# Mutating a minibinder against a Zooshikellaceae helicase

The target is a helicase from Zooshikellaceae.

Target sequence: MKFRFLLWMMGFLMARASKKEQKMREKIADKQLSFQIKTRDGHVARHFIVSNGLIKSHAGECETPAFTLEFADPNTGFTTFTAANAQEAFMKAIQKQTLRITGDTKEVMWFQGLTKYWMPKGKKKQS

Starting binder sequence: SILKRIIIRKLGRILDILDELVHISVEMVEEIEEKGGDSEEGKKRKKELDKILDILYDLAFIVFDLAMSVLDAPD

Predicted complex (target, then binder):
Amino acid sequence: MKFRFLLWMMGFLMARASKKEQKMREKIADKQLSFQIKTRDGHVARHFIVSNGLIKSHAGECETPAFTLEFADPNTGFTTFTAANAQEAFMKAIQKQTLRITGDTKEVMWFQGLTKYWMPKGKKKQS
Amino acid sequence: SILKRIIIRKLGRILDILDELVHISVEMVEEIEEKGGDSEEGKKRKKELDKILDILYDLAFIVFDLAMSVLDAPD
Repeated sequence: MKFRFLLWMMGFLMARASKKEQKMREKIADKQLSFQIKTRDGHVARHFIVSNGLIKSHAGECETPAFTLEFADPNTGFTTFTAANAQEAFMKAIQKQTLRITGDTKEVMWFQGLTKYWMPKGKKKQS
Repeated sequence: SILKRIIIRKLGRILDILDELVHISVEMVEEIEEKGGDSEEGKKRKKELDKILDILYDLAFIVFDLAMSVLDAPD
């Protein structure tokens, strides 16, 4: 349940950054691709379209994603993206097979390189 | 709890509405840029739409925070 809201917020943050952050715009200027993030059961899914120097997102899976991040369940997806050390959390999730990545690995690395441009400072659990 | 589920469903509906409004606003900005957005009028309209988008993003954060609070609340 929390993961659905997180993916939606991530879509908004990326779209905002694609308009406002110069370094983000430089990284996406030449990109034409789509990718998706989903749960294994398919109950939570969002896809992202990168084109024309912008990122847009929509609920659901897409037909031909360049890559897919598939989490075992929504809770795993949420804790992985909200971890204090996201890189470490992603690697641990891959090791445990609670995150499976399919598709173009080069594009996955490109996507992870964007994180510092769209993620707000202090994106931690609210307390 | 039944109430918690109802609230989360309504917050999800609000997010869907905000998503649609953001898509409409972005399409308006793209249309202005196609029609010569470098004019003074075009720049002014883009600035107004950017402000609307900022408001929509602020609302999105509020809805997200509320949804997380409801989901974390004890029943």

Every structure and outcome here is a computed prediction, with no experimental measurement behind it.

## Candidate 1: G12->S

Problem: Consider G12->S in helix 1 of the starting binder, our initial working design. Does it raise, lower, or preserve binding?

Solution: It is predicted to preserve it. Glycine only grazes target F5, and serine likewise just brushes target R4 and F5. The working design stays as it is.

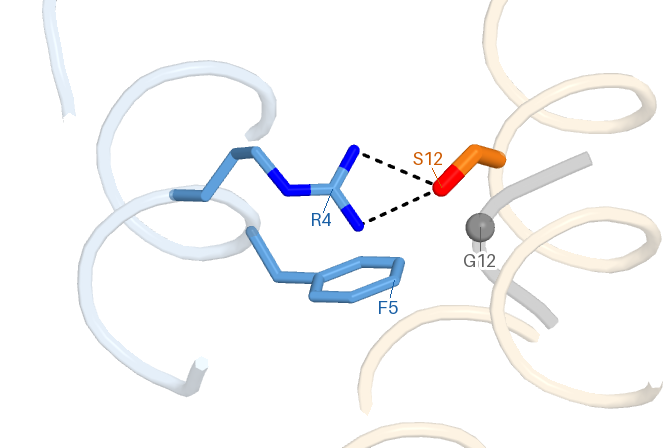
G12->S beside target R4 and F5, with the old side chain gray, the new one orange and target residues blue. Each close-up shows one of several predicted models, with close polar atoms joined by dashes; the text goes by what most predictions agree on, which may be fewer bonds.

## Candidate 2: D65->I and M68->Y

Problem: In brief, what is the expected effect of D65->I with M68->Y, both in helix 2?

Solution: They are expected to diminish binding greatly, and neither is kept. Binder M68 rests against target K2, F5 and F78, while binder D65 hardly reaches target Q126. The candidate yields no reliable bound structure, so its contacts cannot be compared.

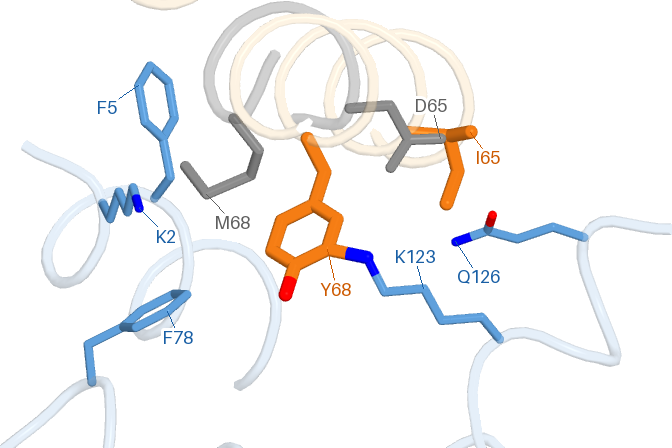
M68->Y and D65->I with target K2, F5, F78, K123 and Q126.

## Candidate 3: V26->Y and M68->R

Problem: Choose one label for V26->Y in helix 1 with M68->R in helix 2: beneficial, detrimental, or neutral.

Solution: Strongly detrimental in the prediction, so both are dropped. No convincing complex emerges. Arginine may be unwelcome beside the positive K2 and aromatic F5 and F78 of the target, but a bulky tyrosine, where valine skims target K56, could also contribute.

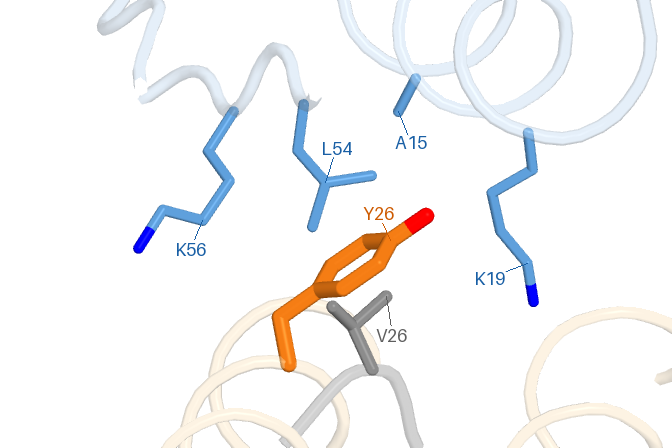
V26->Y with target A15, K19, L54 and K56.

## Candidate 4: Y57->D and A60->L

Problem: Would you regret ordering the helix 2 pair Y57->D and A60->L?

Solution: Probably; predicted binding gets much worse, and the pair is set aside. Binder Y57 lies against target F12 and R16, and binder A60 against target W8 and F12. The candidate cannot be placed with confidence, perhaps because it loses aromatic packing, crowds the target's rings, or both.

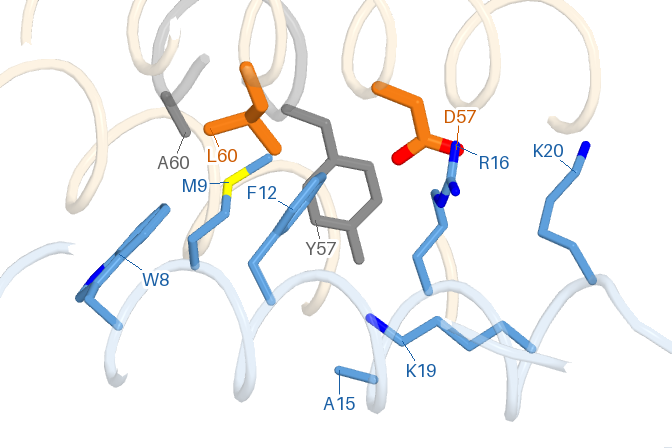
Y57->D and A60->L among target residues including W8, F12 and R16.

## Candidate 5: D19->E

Problem: Classify the effect of D19->E, in helix 1, on affinity: enhancing, neutral, or detrimental?

Solution: Enhancing, as modelled. Glutamate keeps the salt bridge to target R46, adds packing against target F12 and hydrogen-bonds to target S57. Its extra methylene plausibly gives the same charge better reach. Other contacts shift too: binder D16 gains a hydrogen bond to target W8, while binder E30 loses its bridge to target K56. The working design takes on E19.

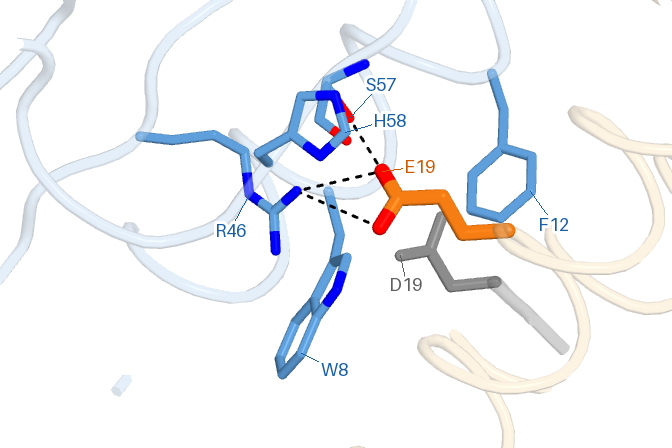
D19->E with target W8, F12, R46, S57 and H58.

## Candidate 6: D16->E and E19->H

Problem: True or false: with D16->E and E19->H in helix 1, the candidate binds less well than the working design.

Solution: True; it is predicted to bind far less well and is not kept. Histidine replaces the salt bridge to target R46 with a hydrogen bond, while binder E16 picks up a bridge to that arginine and still touches target W8. Relocating the charge pair may be a poor trade, though neither mutation is tested alone.

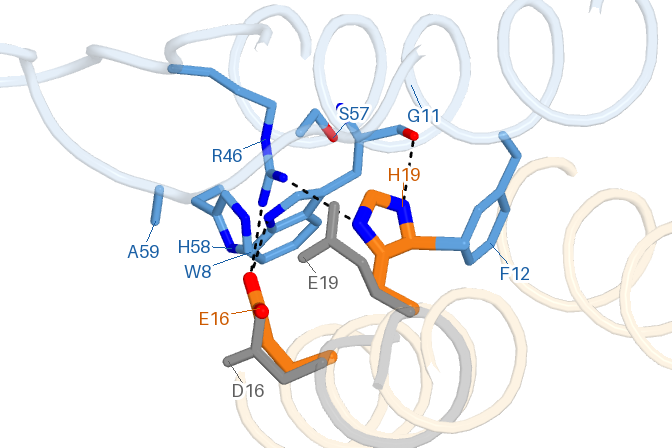
E19->H and D16->E among target residues including W8, F12 and R46.

## Candidate 7: L15->A

Problem: Consider L15->A in helix 1. Does it raise, lower, or preserve binding?

Solution: It raises predicted binding substantially. Leucine contacts target F5, W8 and F12; alanine contacts only target W8, through packing and a backbone hydrogen bond. Binder D16 and E19 lose some contacts, but binder L18 now meets target W8, and binder H23 engages target H58 and the S57 backbone. The smaller side chain may let the helix settle better. A15 joins the working design.

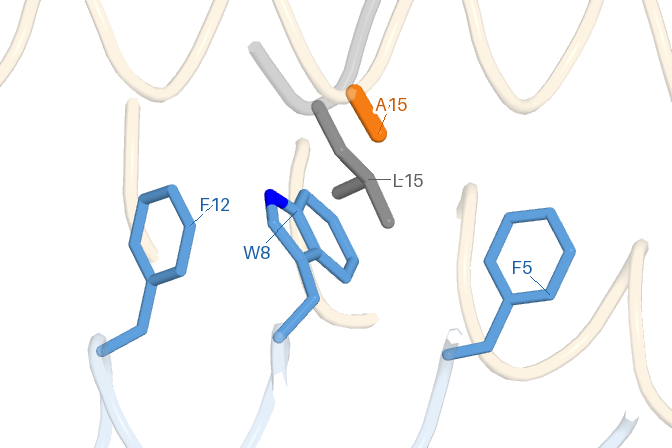
L15->A with target F5, W8 and F12.

## Candidate 8: E27->K and D72->I

Problem: Briefly, how should E27->K in helix 1 with D72->I in helix 2 affect binding?

Solution: They are expected to diminish it sharply and are discarded. Binder D72's salt bridge to target K2 disappears, as does binder E27's faint contact with target K56. Binder H23 and E30 also lose contacts. Both mutations remove negative charge near target lysines, a plausible shared cause.

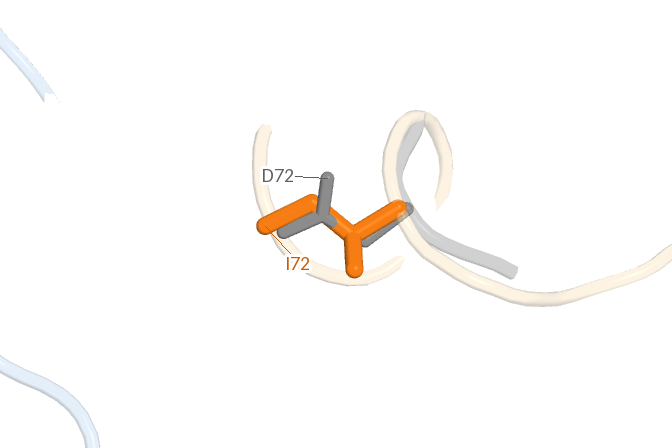
D72->I with the earlier binder overlaid on the new pose and no target residue near enough to draw.

## Candidate 9: A15->F

Problem: Which label fits A15->F in helix 1: beneficial, detrimental, or neutral?

Solution: Detrimental, by prediction. Phenylalanine reaches target F5, W8, M9 and F12, yet binder L18 and A60 lose target W8, and binder H23 loses target H58. The ring seems to gain its contacts at its neighbours' expense. Alanine stays.

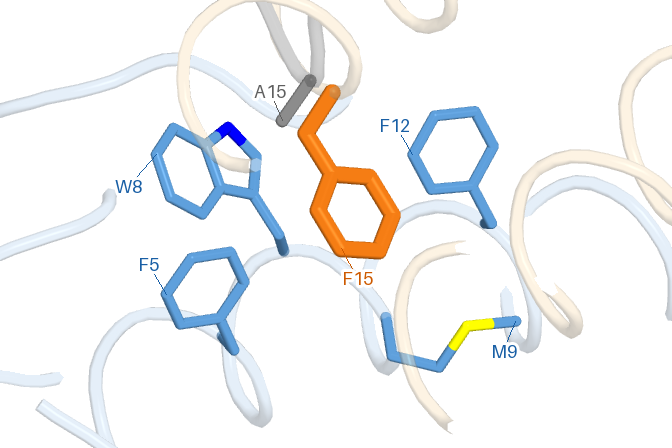
A15->F with target F5, W8, M9 and F12.

## Candidate 10: D50->N and F64->G

Problem: Is the helix 2 pair D50->N and F64->G an order you would regret?

Solution: Probably; computed binding gets worse, so neither is adopted. Asparagine turns a salt bridge with target K19 into a hydrogen bond. Glycine gives up the ring's packing against target F5, L6 and M9, and generally favors helices less. This candidate alone cannot separate the effects.

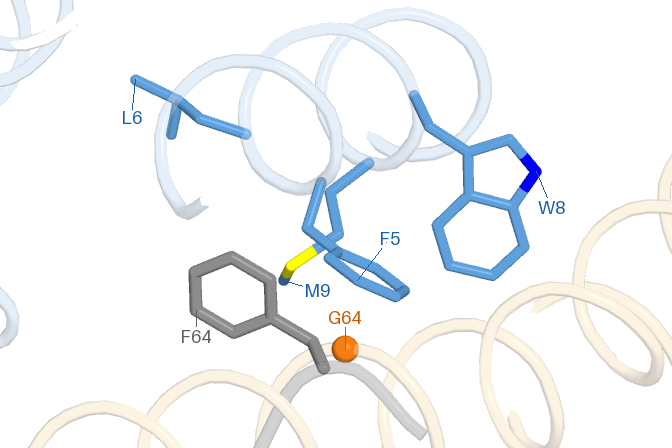
F64->G with target F5, L6, W8 and M9.

## Candidate 11: G12->Q

Problem: Is G12->Q, in helix 1, enhancing, neutral, or detrimental for affinity?

Solution: Neutral, as computed. Glutamine leans on target F5, which glycine scarcely reaches, but the added contact brings no clear benefit. Like serine, it is tolerated, and the working design retains glycine.

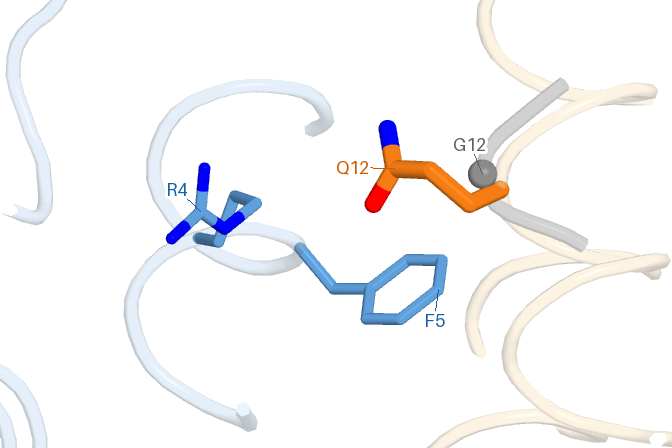
G12->Q with target R4 and F5.

## Candidate 12: F61->Y

Problem: True or false: with F61->Y in helix 2, the candidate binds less well than the working design.

Solution: False; it is predicted to bind about as well. Tyrosine loses contact with target R16 but still covers target M9 and L13, suggesting that either ring serves. Phenylalanine remains.

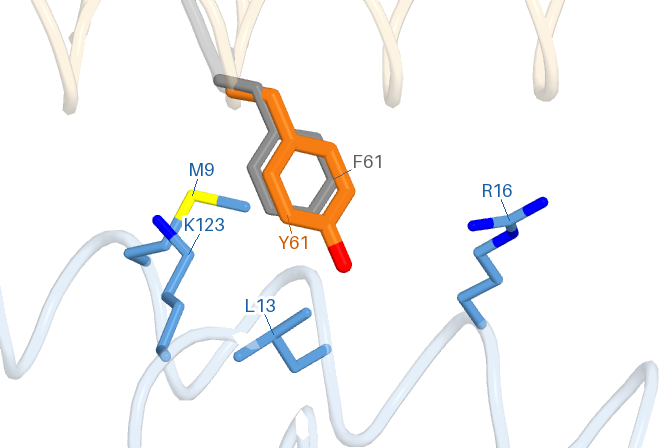
F61->Y with target M9, L13, R16 and K123.

## Candidate 13: M68->G

Problem: Consider M68->G in helix 2. Does binding rise, fall, or hold?

Solution: Predicted binding falls steeply. Methionine nestles against target K2 and F78, whereas glycine makes no lasting contact. Lost packing and a more flexible helix are both plausible causes. The paired tyrosine and arginine candidates also fit a preference for methionine, which is retained.

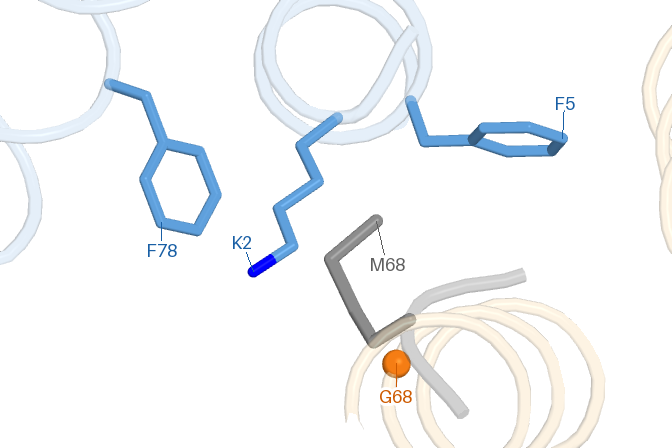
M68->G with target K2, F5 and F78.

## Candidate 14: V22->A and L71->Y

Problem: In short, what effect is expected from V22->A in helix 1 with L71->Y in helix 2?

Solution: They are expected to enhance binding. Alanine keeps valine's contact with target F12. Tyrosine keeps leucine's contacts with target M1 and K2, reaches target F5 and hydrogen-bonds to the target M1 backbone. These additions may help, but the gain can be credited only to the pair. Both enter the working design.

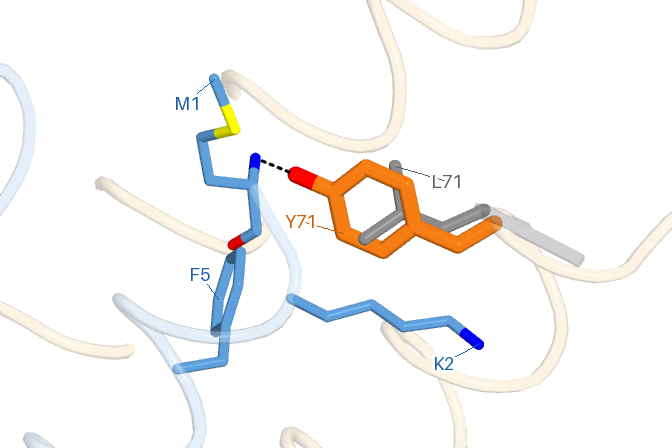
L71->Y with target M1, K2 and F5.

## Candidate 15: L11->V and L18->Y

Problem: Label the helix 1 pair L11->V and L18->Y as beneficial, detrimental, or neutral.

Solution: Severely detrimental to modelled binding, so both leucines stay. Valine still meets target F5, but tyrosine merely skims target W8 and F12, where leucine sits against W8. The larger ring may fit poorly, although valine's shorter reach or lower helix propensity could also matter.

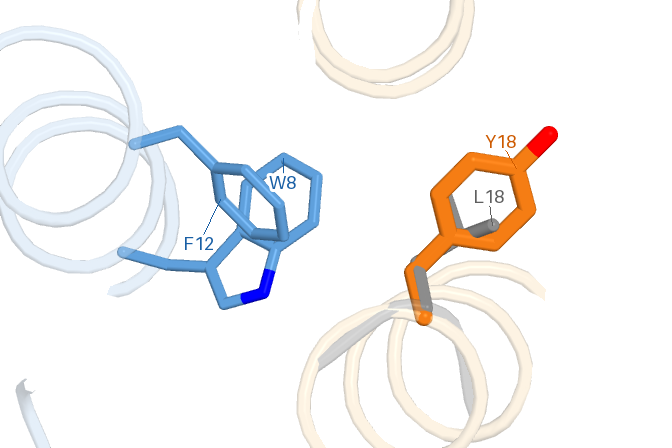
L18->Y with target W8 and F12.

## Candidate 16: D50->Y

Problem: As far as binding goes, would you regret ordering D50->Y in helix 2?

Solution: Not really; predicted binding is essentially unchanged. Packing against target K19 replaces the salt bridge to that lysine, apparently an even exchange. The working design keeps aspartate.

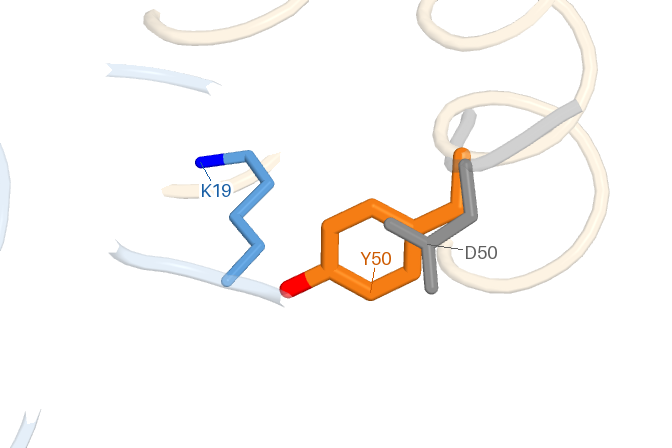
D50->Y with target K19.

## Candidate 17: L18->P and F64->Q

Problem: Classify L18->P in helix 1 with F64->Q in helix 2: enhancing, neutral, or detrimental?

Solution: Highly detrimental to predicted affinity, and neither is carried forward. No dependable bound arrangement is found. Proline may distort the helix where leucine meets target W8, while glutamine puts a polar group where phenylalanine covers target F5, L6 and M9. Either could be responsible.

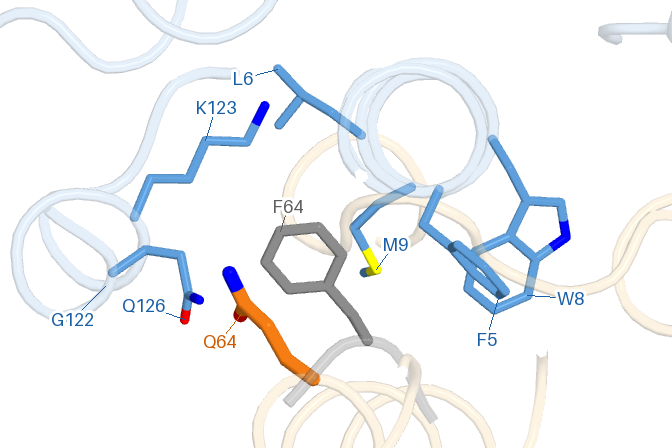
F64->Q overlaid on the earlier design's pose, with target residues including F5, L6, W8 and M9.

## Candidate 18: D50->N

Problem: True or false: with D50->N alone, in helix 2, the candidate binds less well than the working design.

Solution: False; computed binding is about equal, and aspartate stays. A hydrogen bond to target K19 appears to serve as well as the salt bridge. This points to F64->G as the likely liability in candidate 10, although the working design has changed since then.

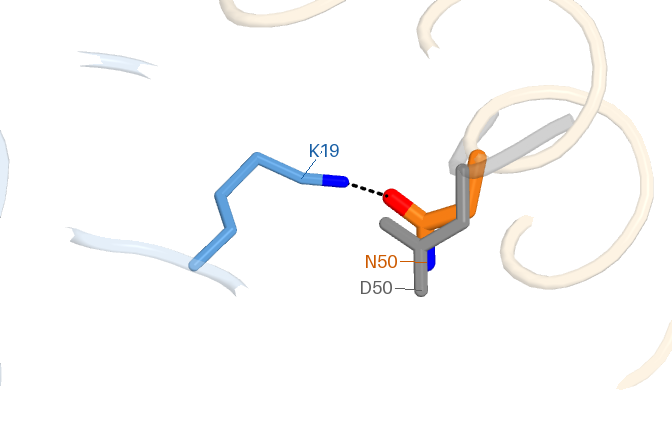
D50->N with target K19.

## Candidate 19: E19->Q

Problem: Consider E19->Q in helix 1. Does it raise, lower, or preserve binding?

Solution: It is predicted to lower it. Glutamine hydrogen-bonds to target R46 and the S57 backbone but cannot form glutamate's salt bridge. Among other shifts, binder D16 loses its bridge to target R4, while binder E27 gains one to target K56. Since glutamine and glutamate are similar in size, charge probably makes the difference. Glutamate is retained.

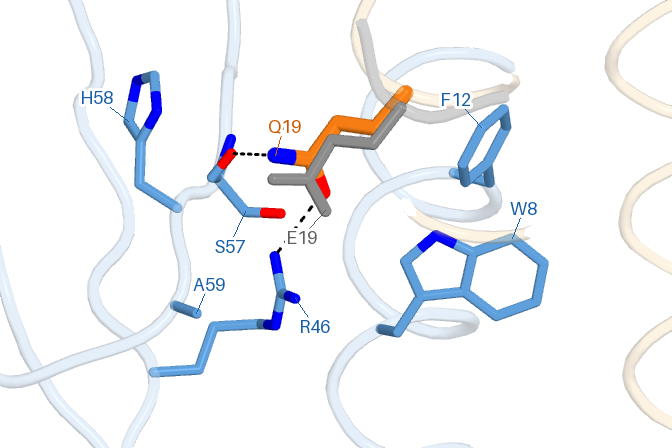
E19->Q among target residues including R46, S57 and H58.

## The resulting design

The best design overall carries L15->A, D19->E, V22->A and L71->Y, and is predicted to bind far better than the starting binder.

Final sequence: SILKRIIIRKLGRIADILEELAHISVEMVEEIEEKGGDSEEGKKRKKELDKILDILYDLAFIVFDLAMSVYDAPD

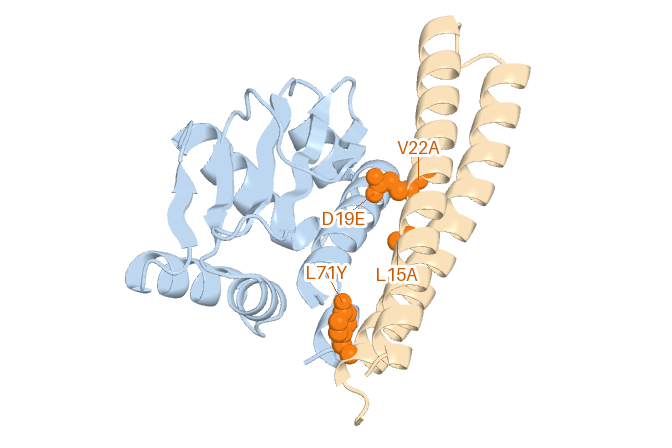
The whole final complex, with the target pale blue, the binder pale orange and side chains that differ from the start as orange spheres.

## What this target wants from a binder

The predictions favor a largely nonpolar face over target F5, W8, M9 and F12. Binder L11, L18, Y57, F61 and F64 supply large side chains, with alanines at 15, 22 and 60 between them. The case for a small residue is clearest at binder position 15, where alanine outranks both leucine and phenylalanine. Near the start of the target chain, the predictions favor binder M68 against target K2 and F78, and binder Y71, tested only alongside A22, against target M1, K2 and F5.

Among polar contacts, they favor glutamate at binder position 19, which offers target R46 both reach and negative charge. Binder H23 meets target S57 and H58, and acidic binder residues, including E30, D54 and D72, pair with target lysines. Binder positions 12 and 50 tolerate the alternatives tried, and 61 accepts tyrosine.

In the binder, the predictions argue against bulk at 15, loss of charge at 19 and replacement of M68. With less certainty, because those mutations come in pairs, they also argue against removing the rings at 57 and 64, enlarging A60, placing tyrosine or proline at 18, and stripping the negative charges from 27 and 72.